# Designing a minibinder against quinol monooxygenase YgiN

The target is the quinol monooxygenase YgiN from Actinomycetes.

Target sequence: MILITVKFPIREDRLAQWRELSRFYVDAVTAEPGNVFFEFSESVDEPNTFVCIEGFRDGAAGAAHMQQPHVERFMSEMPDIVAAQPQIIYVDTEEVTGFGPMGEIQPRPGPERV

Starting binder sequence: SEENERKYAAILEEAEAAAKDPNVTIPTVKEMLRRVEGLVEVFKDDGTKLYFLNAAQTGLRIILRRLQQ

In silico complex, binder last:
């Protein structure tokens, strides 16, 4: 599995452009047959920094992802949107297959009623 | 090989520098694209290197398209 995380620091005056581009990008990437998961989250610790977590089935799927037209759009627009160069972690591993249940934490039972 | 590893590291660094260079030329970018294409064949069984080579190729194509307008 290819596991990737990226930090995208976003310019405060470009947040609207970012929200439009990131919605398009999530929809496009998650439609790729080789994508296992893809999501953006806003950092609690770094204002306007969005953290991407992404998984691809294997090395071929990850390499094919980088050839997609939606990646070219993303890479062409992001220089005007980012406040700093994004930081990436790339891991190629056979030891994991994605998210699984964290057995140490269970939600407390009980109905949520209005 | 060690030589191909050095070529791989060099082209990634040069492609990043080209993205920052306001004076980069069309012949320079086209030569970088030829070098990337050669390395894609050399490393066709290395998913990690292909990921970064394909990223560099996409970045260089964006630069080339902008310069040809």
């Amino acid at each position: 599995m290819i596991l990737i995380t990226v930090k995208f620091p976003i310019r405060e005056d470009r947040l609207a452009q970012w929200r439009e581009l990131s919605r398009f990008y999530v929809d496009a990437v998650t439609a790729e047959p080789g994508n296992v998961f893809f999501e953006f989250s806003e950092s609690v610790d770094e204002p306007n920094t969005f953290v991407c977590i992404e998984g691809f089935r294997d090395g071929a799927a990850g390499a094919a992802h980088m050839q997609q037209p939606h990646v070219e759009r993303f890479m062409s627009e992001m220089p005007d949107i980012v406040a700093a160069q994004p930081q990436i972690i790339y891991v190629d591993t056979e030891e994991v297959t994605g998210f699984g249940p964290m057995g140490e934490i269970q939600p407390r039972p009980g109905p949520e009623r209005v | 090989s060690e030589e191909n590893e050095r070529k791989y590291a060099a082209i990634l660094e040069e492609a990043e520098a080209a993205a920052k260079d306001p004076n980069v030329t069309i012949p320079t970018v086209k030569e970088m694209l030829r070098r990337v294409e050669g390395l894609v064949e050399v490393f066709k069984d290395d998913g990690t290197k292909l990921y970064f080579l394909n990223a560099a190729q996409t970045g260089l194509r964006i630069i080339l398209r902008r310069l040809q307008q």

All structures and outcomes described here are computed predictions, not measurements, and real binding may differ.

## Helix 3 and its target partners

Round 1 introduces Y51F/A55V into helix 3 of the binder, and the variant ranks far worse than the starting design. Tyr51 originally nestles against target Ile4, Gly62, Met66 and Tyr90, while Ala55 only grazes target Met66 and Met75. After the mutations, the model cannot place the binder reliably. The tyrosine hydroxyl may matter, or the branched valine may crowd a space that suits alanine, but the paired change cannot separate these explanations.

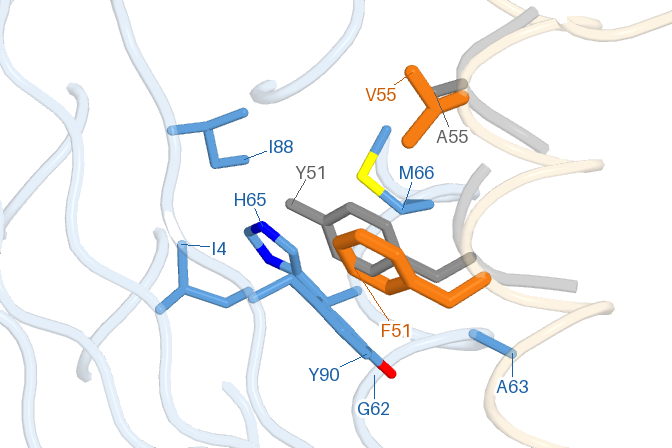
Y51F/A55V near target Ile4, Gly62, Met66 and Tyr90, with old side chains in gray, new ones in orange and target residues in blue. Dashes in these pictures mark polar contacts in a single prediction; only those that persist from model to model count as bonds in the text.

In round 2, R65M, near the end of helix 3, is predicted to be tolerated, with no real change in rank. Binder Arg65 forms a salt bridge with target Glu72, which the uncharged methionine merely brushes. The charge pair therefore seems dispensable, but removing it brings no gain, and the starting design remains the current lead.

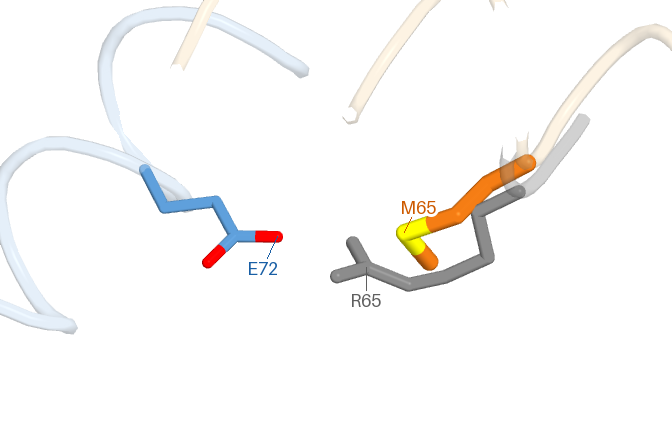
R65M beside target Glu72.

Round 3 tests I62Y, which makes the design far less likely to bind, by the model. Ile62 of binder helix 3 rests against Glu72, Met75 and Ser76 on a target helix. With tyrosine there, no dependable complex emerges. A plausible reading is that this patch accommodates a compact aliphatic group but not a long, rigid aromatic one. Isoleucine stays.

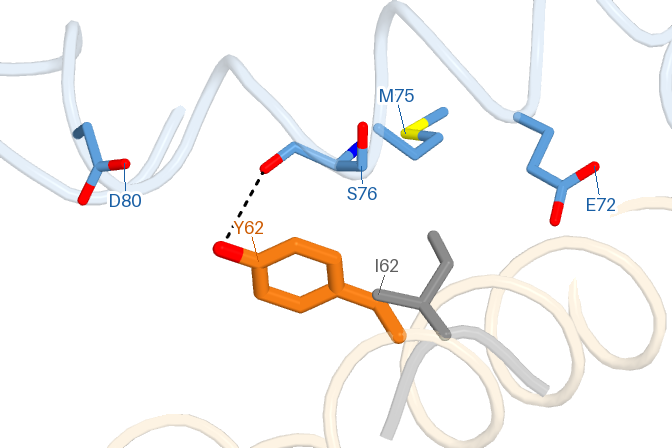
I62Y with target Glu72, Met75, Ser76 and Asp80.

Round 4 combines M32L/G59M, in binder helices 2 and 3 respectively, and the pair ranks better. Position 32 has no persistent contact with the target in either form, and position 59 only skims target Met75 both before and after. The contacts thus do not explain the gain. Replacing a flexible glycine may steady helix 3, or leucine may improve the binder's internal packing, but neither mutation can be credited alone. Both are carried forward in the current lead.

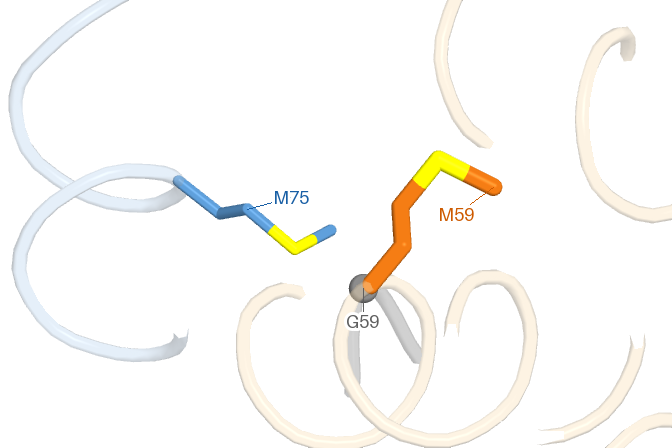
G59M next to target Met75.

I62K/R65G, in round 5, is predicted to be severely damaging. In the current lead, these helix 3 positions supply the packing against target Glu72, Met75 and Ser76 and the salt bridge to Glu72, whereas the variant has no trustworthy binding arrangement. Lysine brings a charge to a partly nonpolar patch, and glycine tends to loosen a helix, so either could contribute. Round 2 suggests that the lost salt bridge alone is not the cause. The pair is discarded.

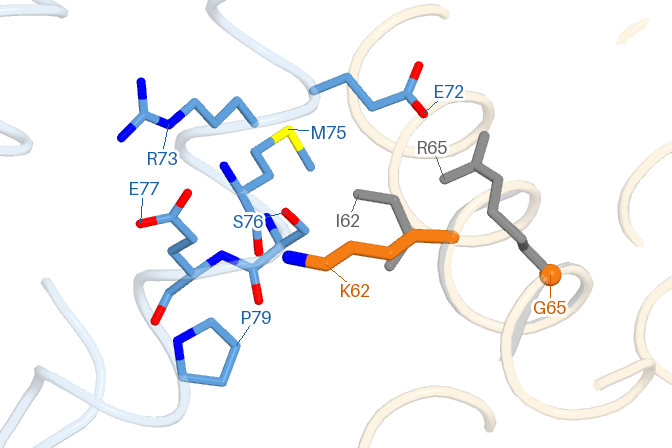
I62K/R65G, superimposed on the earlier design's pose, with target residues including Glu72, Met75 and Ser76.

Round 6 places T58I in the middle of helix 3, and the ranking is essentially unchanged. Binder Thr58 hydrogen-bonds to the backbone of target Met66 and lies against Glu72 and Met75. Isoleucine keeps the latter contacts and replaces the hydrogen bond with packing against Met66. The added nonpolar contact perhaps offsets the lost polar one, and the current lead keeps threonine.

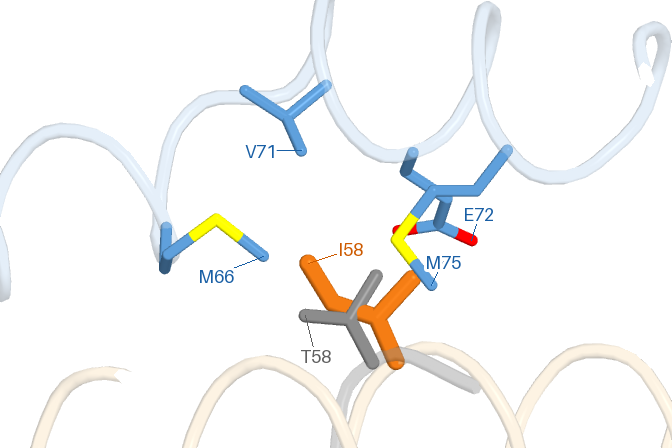
T58I among target Met66, Val71, Glu72 and Met75.

## The target strands around Ile4 and Tyr90

With Y51D in round 7, the design is predicted to bind far worse. The ring of binder Tyr51 covers target Ile4, Gly62, Met66 and Tyr90, and with aspartate in its place the model finds no convincing fit. A short, charged side chain probably cannot fill this largely nonpolar site, and burying it would carry a cost in lost hydration. The mutation is dropped.

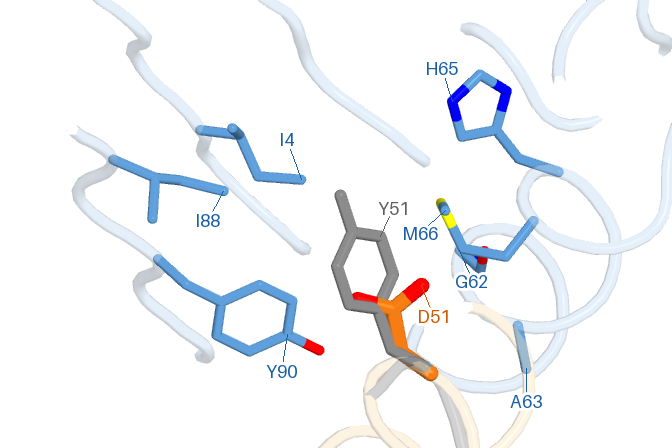
Y51D, overlaid on the earlier design's pose, with target residues including Ile4, Gly62, Met66 and Tyr90.

Round 8 changes the next residue of helix 3 with F52W, which is predicted to be advantageous. Binder Phe52 leans on target Tyr90, and tryptophan preserves that contact while also reaching Ile88 on the same strand. Side chains two positions apart on a strand point the same way, so the broader indole ring likely covers more of a continuous hydrophobic surface. F52W joins M32L/G59M in the current lead.

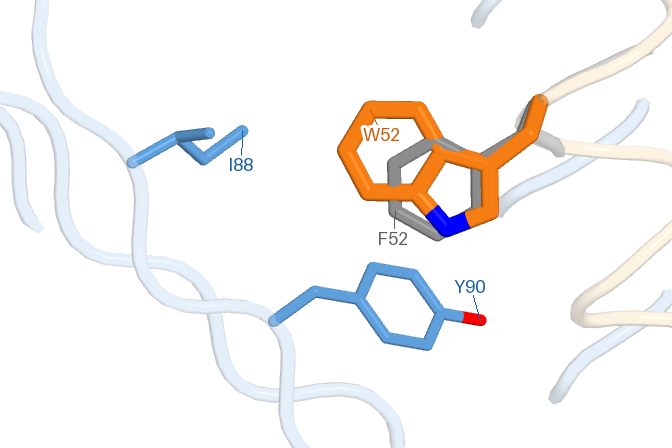
F52W against target Ile88 and Tyr90.

In round 9, T48K/I62M alters both ends of the binding face of helix 3 and ranks far worse. In the current lead, Thr48 sits against target Tyr90 and hydrogen-bonds to both Tyr90 and Asp92, while Ile62 meets target Glu72, Met75 and Ser76. The variant's placement is too uncertain to assign contacts. Lysine could in principle pair with the aspartate, but it may be too long to replace threonine's close hydrogen bonds. Flexible methionine may also fit less snugly than isoleucine. The effects cannot be separated, and neither mutation is kept.

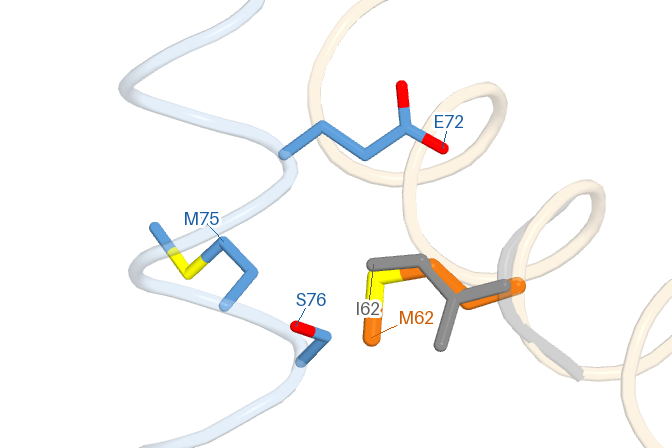
I62M with target Glu72, Met75 and Ser76.

## The scaffold behind the binding face

Round 10 puts G38P into binder helix 2, leaving the design less likely to bind, by the model. Neither residue contacts the target consistently, yet the interface shifts: binder Leu50 and Tyr51 gain contact with target Ala63, and binder Asn54 loses its contact with target Met66. Proline lacks the backbone amide hydrogen used in helical hydrogen bonding, so it may distort helix 2 and indirectly reposition helix 3. Glycine is retained.

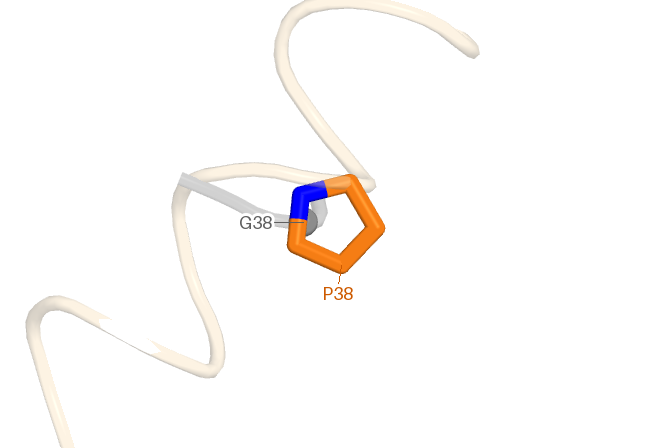
G38P, with no target residue near enough to be drawn.

K44P, in round 11, ranks about level with the current lead. Binder position 44 lies in a loop and makes no lasting target contact as either lysine or proline. Loops often accept proline's restricted backbone more readily than helices do, which may explain the contrast with round 10. The mutation is not carried forward.

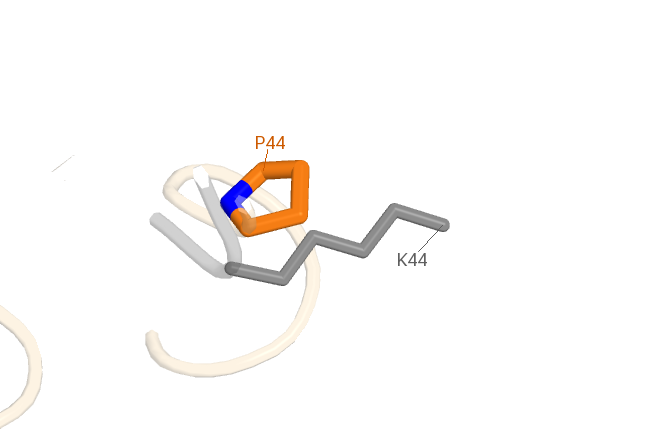
K44P, with no target residue within drawing distance.

## The target helix around Ala63 and Met66

Round 12 brings N54F to helix 3, and the design is predicted to bind better. Binder Asn54 hydrogen-bonds to the backbone of target Ala63 and touches Met66 and Gln67. Phenylalanine gives up that bond and lies across Ala63, Met66 and Gln67. The hydrogen bond from binder Thr58 to the backbone of target Met66 also disappears. Covering this surface with a flat, nonpolar ring appears to be worth more than the polar interactions lost. The current lead now includes N54F.

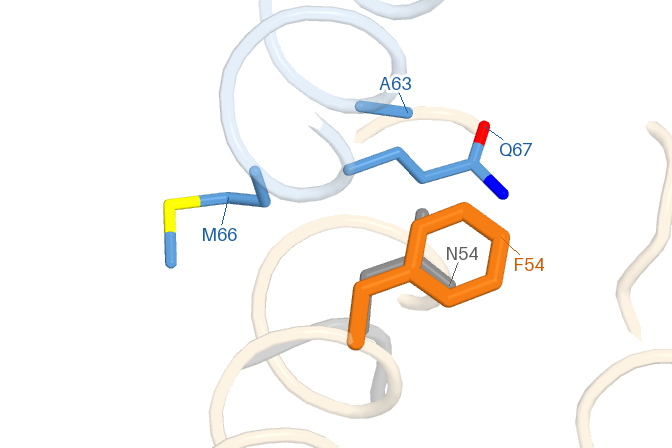
N54F beside target Ala63, Met66 and Gln67.

The mutation in round 13 is Y51I, and it ranks worse. Of the target residues met by binder Tyr51, isoleucine keeps Gly62 but loses Ile4, Met66 and Tyr90, touching Ile2 and Ala63 instead. Its neighbors suffer too: binder Thr48 loses its hydrogen bond to target Tyr90, and binder Trp52 no longer reaches target Ile88. Hydrophobicity alone seems insufficient here, and tyrosine's length and shape may help seat this whole end of the helix. Tyr51 stays.

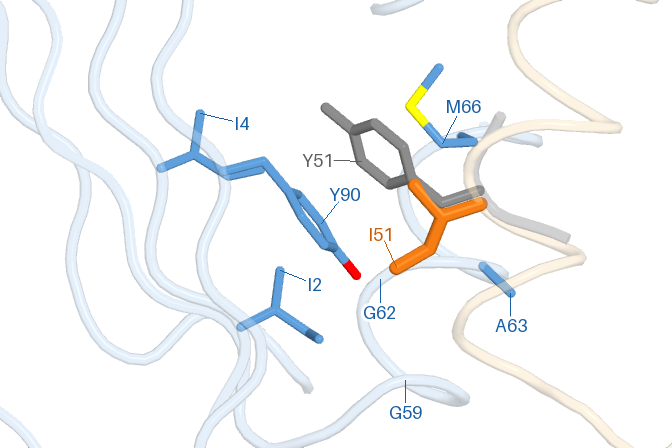
Y51I with target residues including Ile2, Ile4, Gly62, Ala63, Met66 and Tyr90.

Round 14 tests F54K, which is predicted to be strongly damaging. Like binder Phe54, lysine touches target Ala63 and Gln67, but it loses Met66. Binder Thr58 regains its hydrogen bond to the backbone of that methionine without rescuing the design. This supports the inference that the site favors a broad, uncharged surface over a flexible, charged chain. The current lead is unchanged.

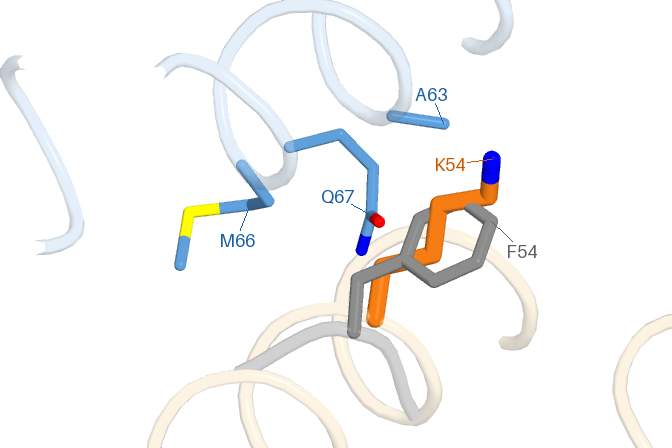
F54K near target Ala63, Met66 and Gln67.

At the same binder position, F54Y in round 15 is predicted to bind about as well as the current lead. Tyrosine spans target Ala63, Met66 and Gln67 just as phenylalanine does. The shared ring is probably the useful feature, with the hydroxyl making little difference. Phenylalanine is kept.

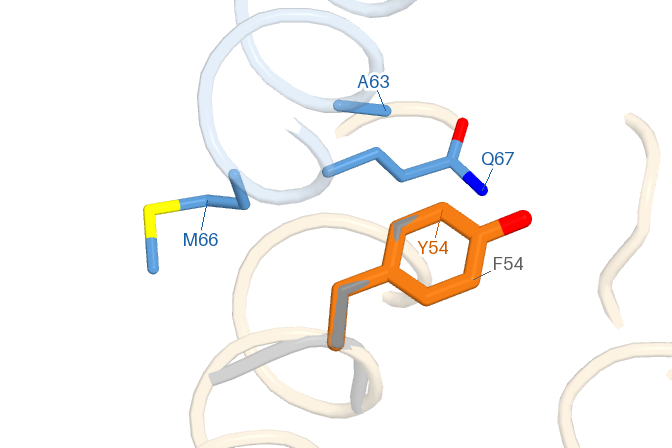
F54Y alongside target Ala63, Met66 and Gln67.

## The patch around target Met75 and Ser76

Round 16 pairs I62N/R66K toward the end of helix 3, and the variant ranks worse. Binder Ile62 contacts target Met75 and Ser76 in the current lead, whereas asparagine retains only Ser76. The marginal contact of binder Arg66 with target Ser76 and Asp80 fades with lysine, and binder Thr58 loses contact with target Glu72. Reduced nonpolar packing against the target methionine is a reasonable explanation, although R66K may share the blame. Both mutations are set aside.

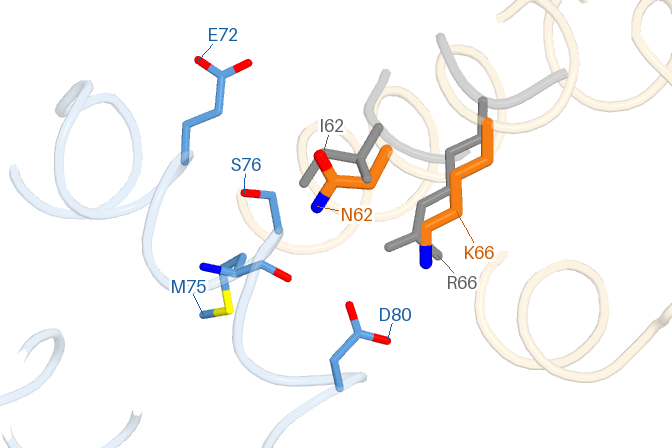
I62N/R66K with target Glu72, Met75, Ser76 and Asp80.

## The interface as a whole

The best design overall is the one from round 12, carrying M32L/F52W/N54F/G59M. It ranks far better than the starting design, and the model is confident in its interface.

Final binder sequence: SEENERKYAAILEEAEAAAKDPNVTIPTVKELLRRVEGLVEVFKDDGTKLYWLFAAQTMLRIILRRLQQ

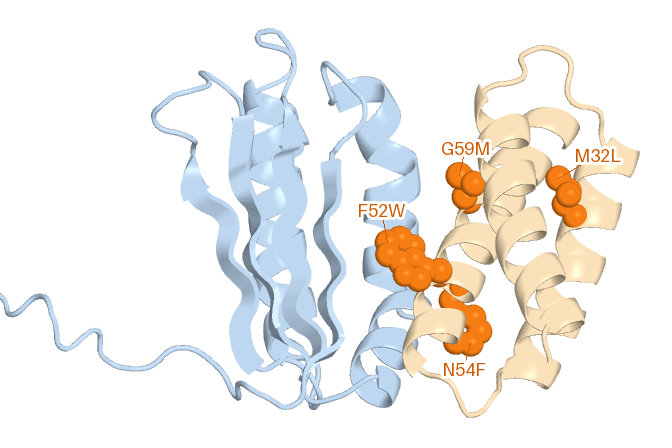
The whole final complex, with the target in pale blue, the binder in pale orange and side chains that differ from the start as orange spheres.

The predictions favor a binder that presents an aromatic cluster along one helix. Tyr51 fits among target Ile4, Gly62, Met66 and Tyr90, where neither aspartate nor isoleucine substitutes well. Tryptophan at binder position 52 extends the coverage to target Ile88. Binder position 54 does best with phenylalanine or tyrosine across target Ala63, Met66 and Gln67. Farther along the helix, compact, nonpolar Ile62 suits target Met75 and Ser76. Every variant replacing it ranks lower, although only tyrosine is tested alone.

Polar contacts flank this core. Binder Thr48 hydrogen-bonds to target Tyr90 and Asp92, and binder Glu16 to target Gln85, though their individual value is untested. Binder Arg65 pairs with target Glu72 but can give way to methionine, and binder position 58 accepts threonine or isoleucine. Binder Leu32 and Met59 are favored as a pair, despite little direct contact with the target.

The model disfavors aspartate at binder position 51, lysine at 54 and a bulky tyrosine at 62, which suggests keeping charge out of the aromatic cluster and matching each side chain to the space available. Proline is predicted to be tolerated in the binder loop at position 44, but is best avoided at position 38 within helix 2.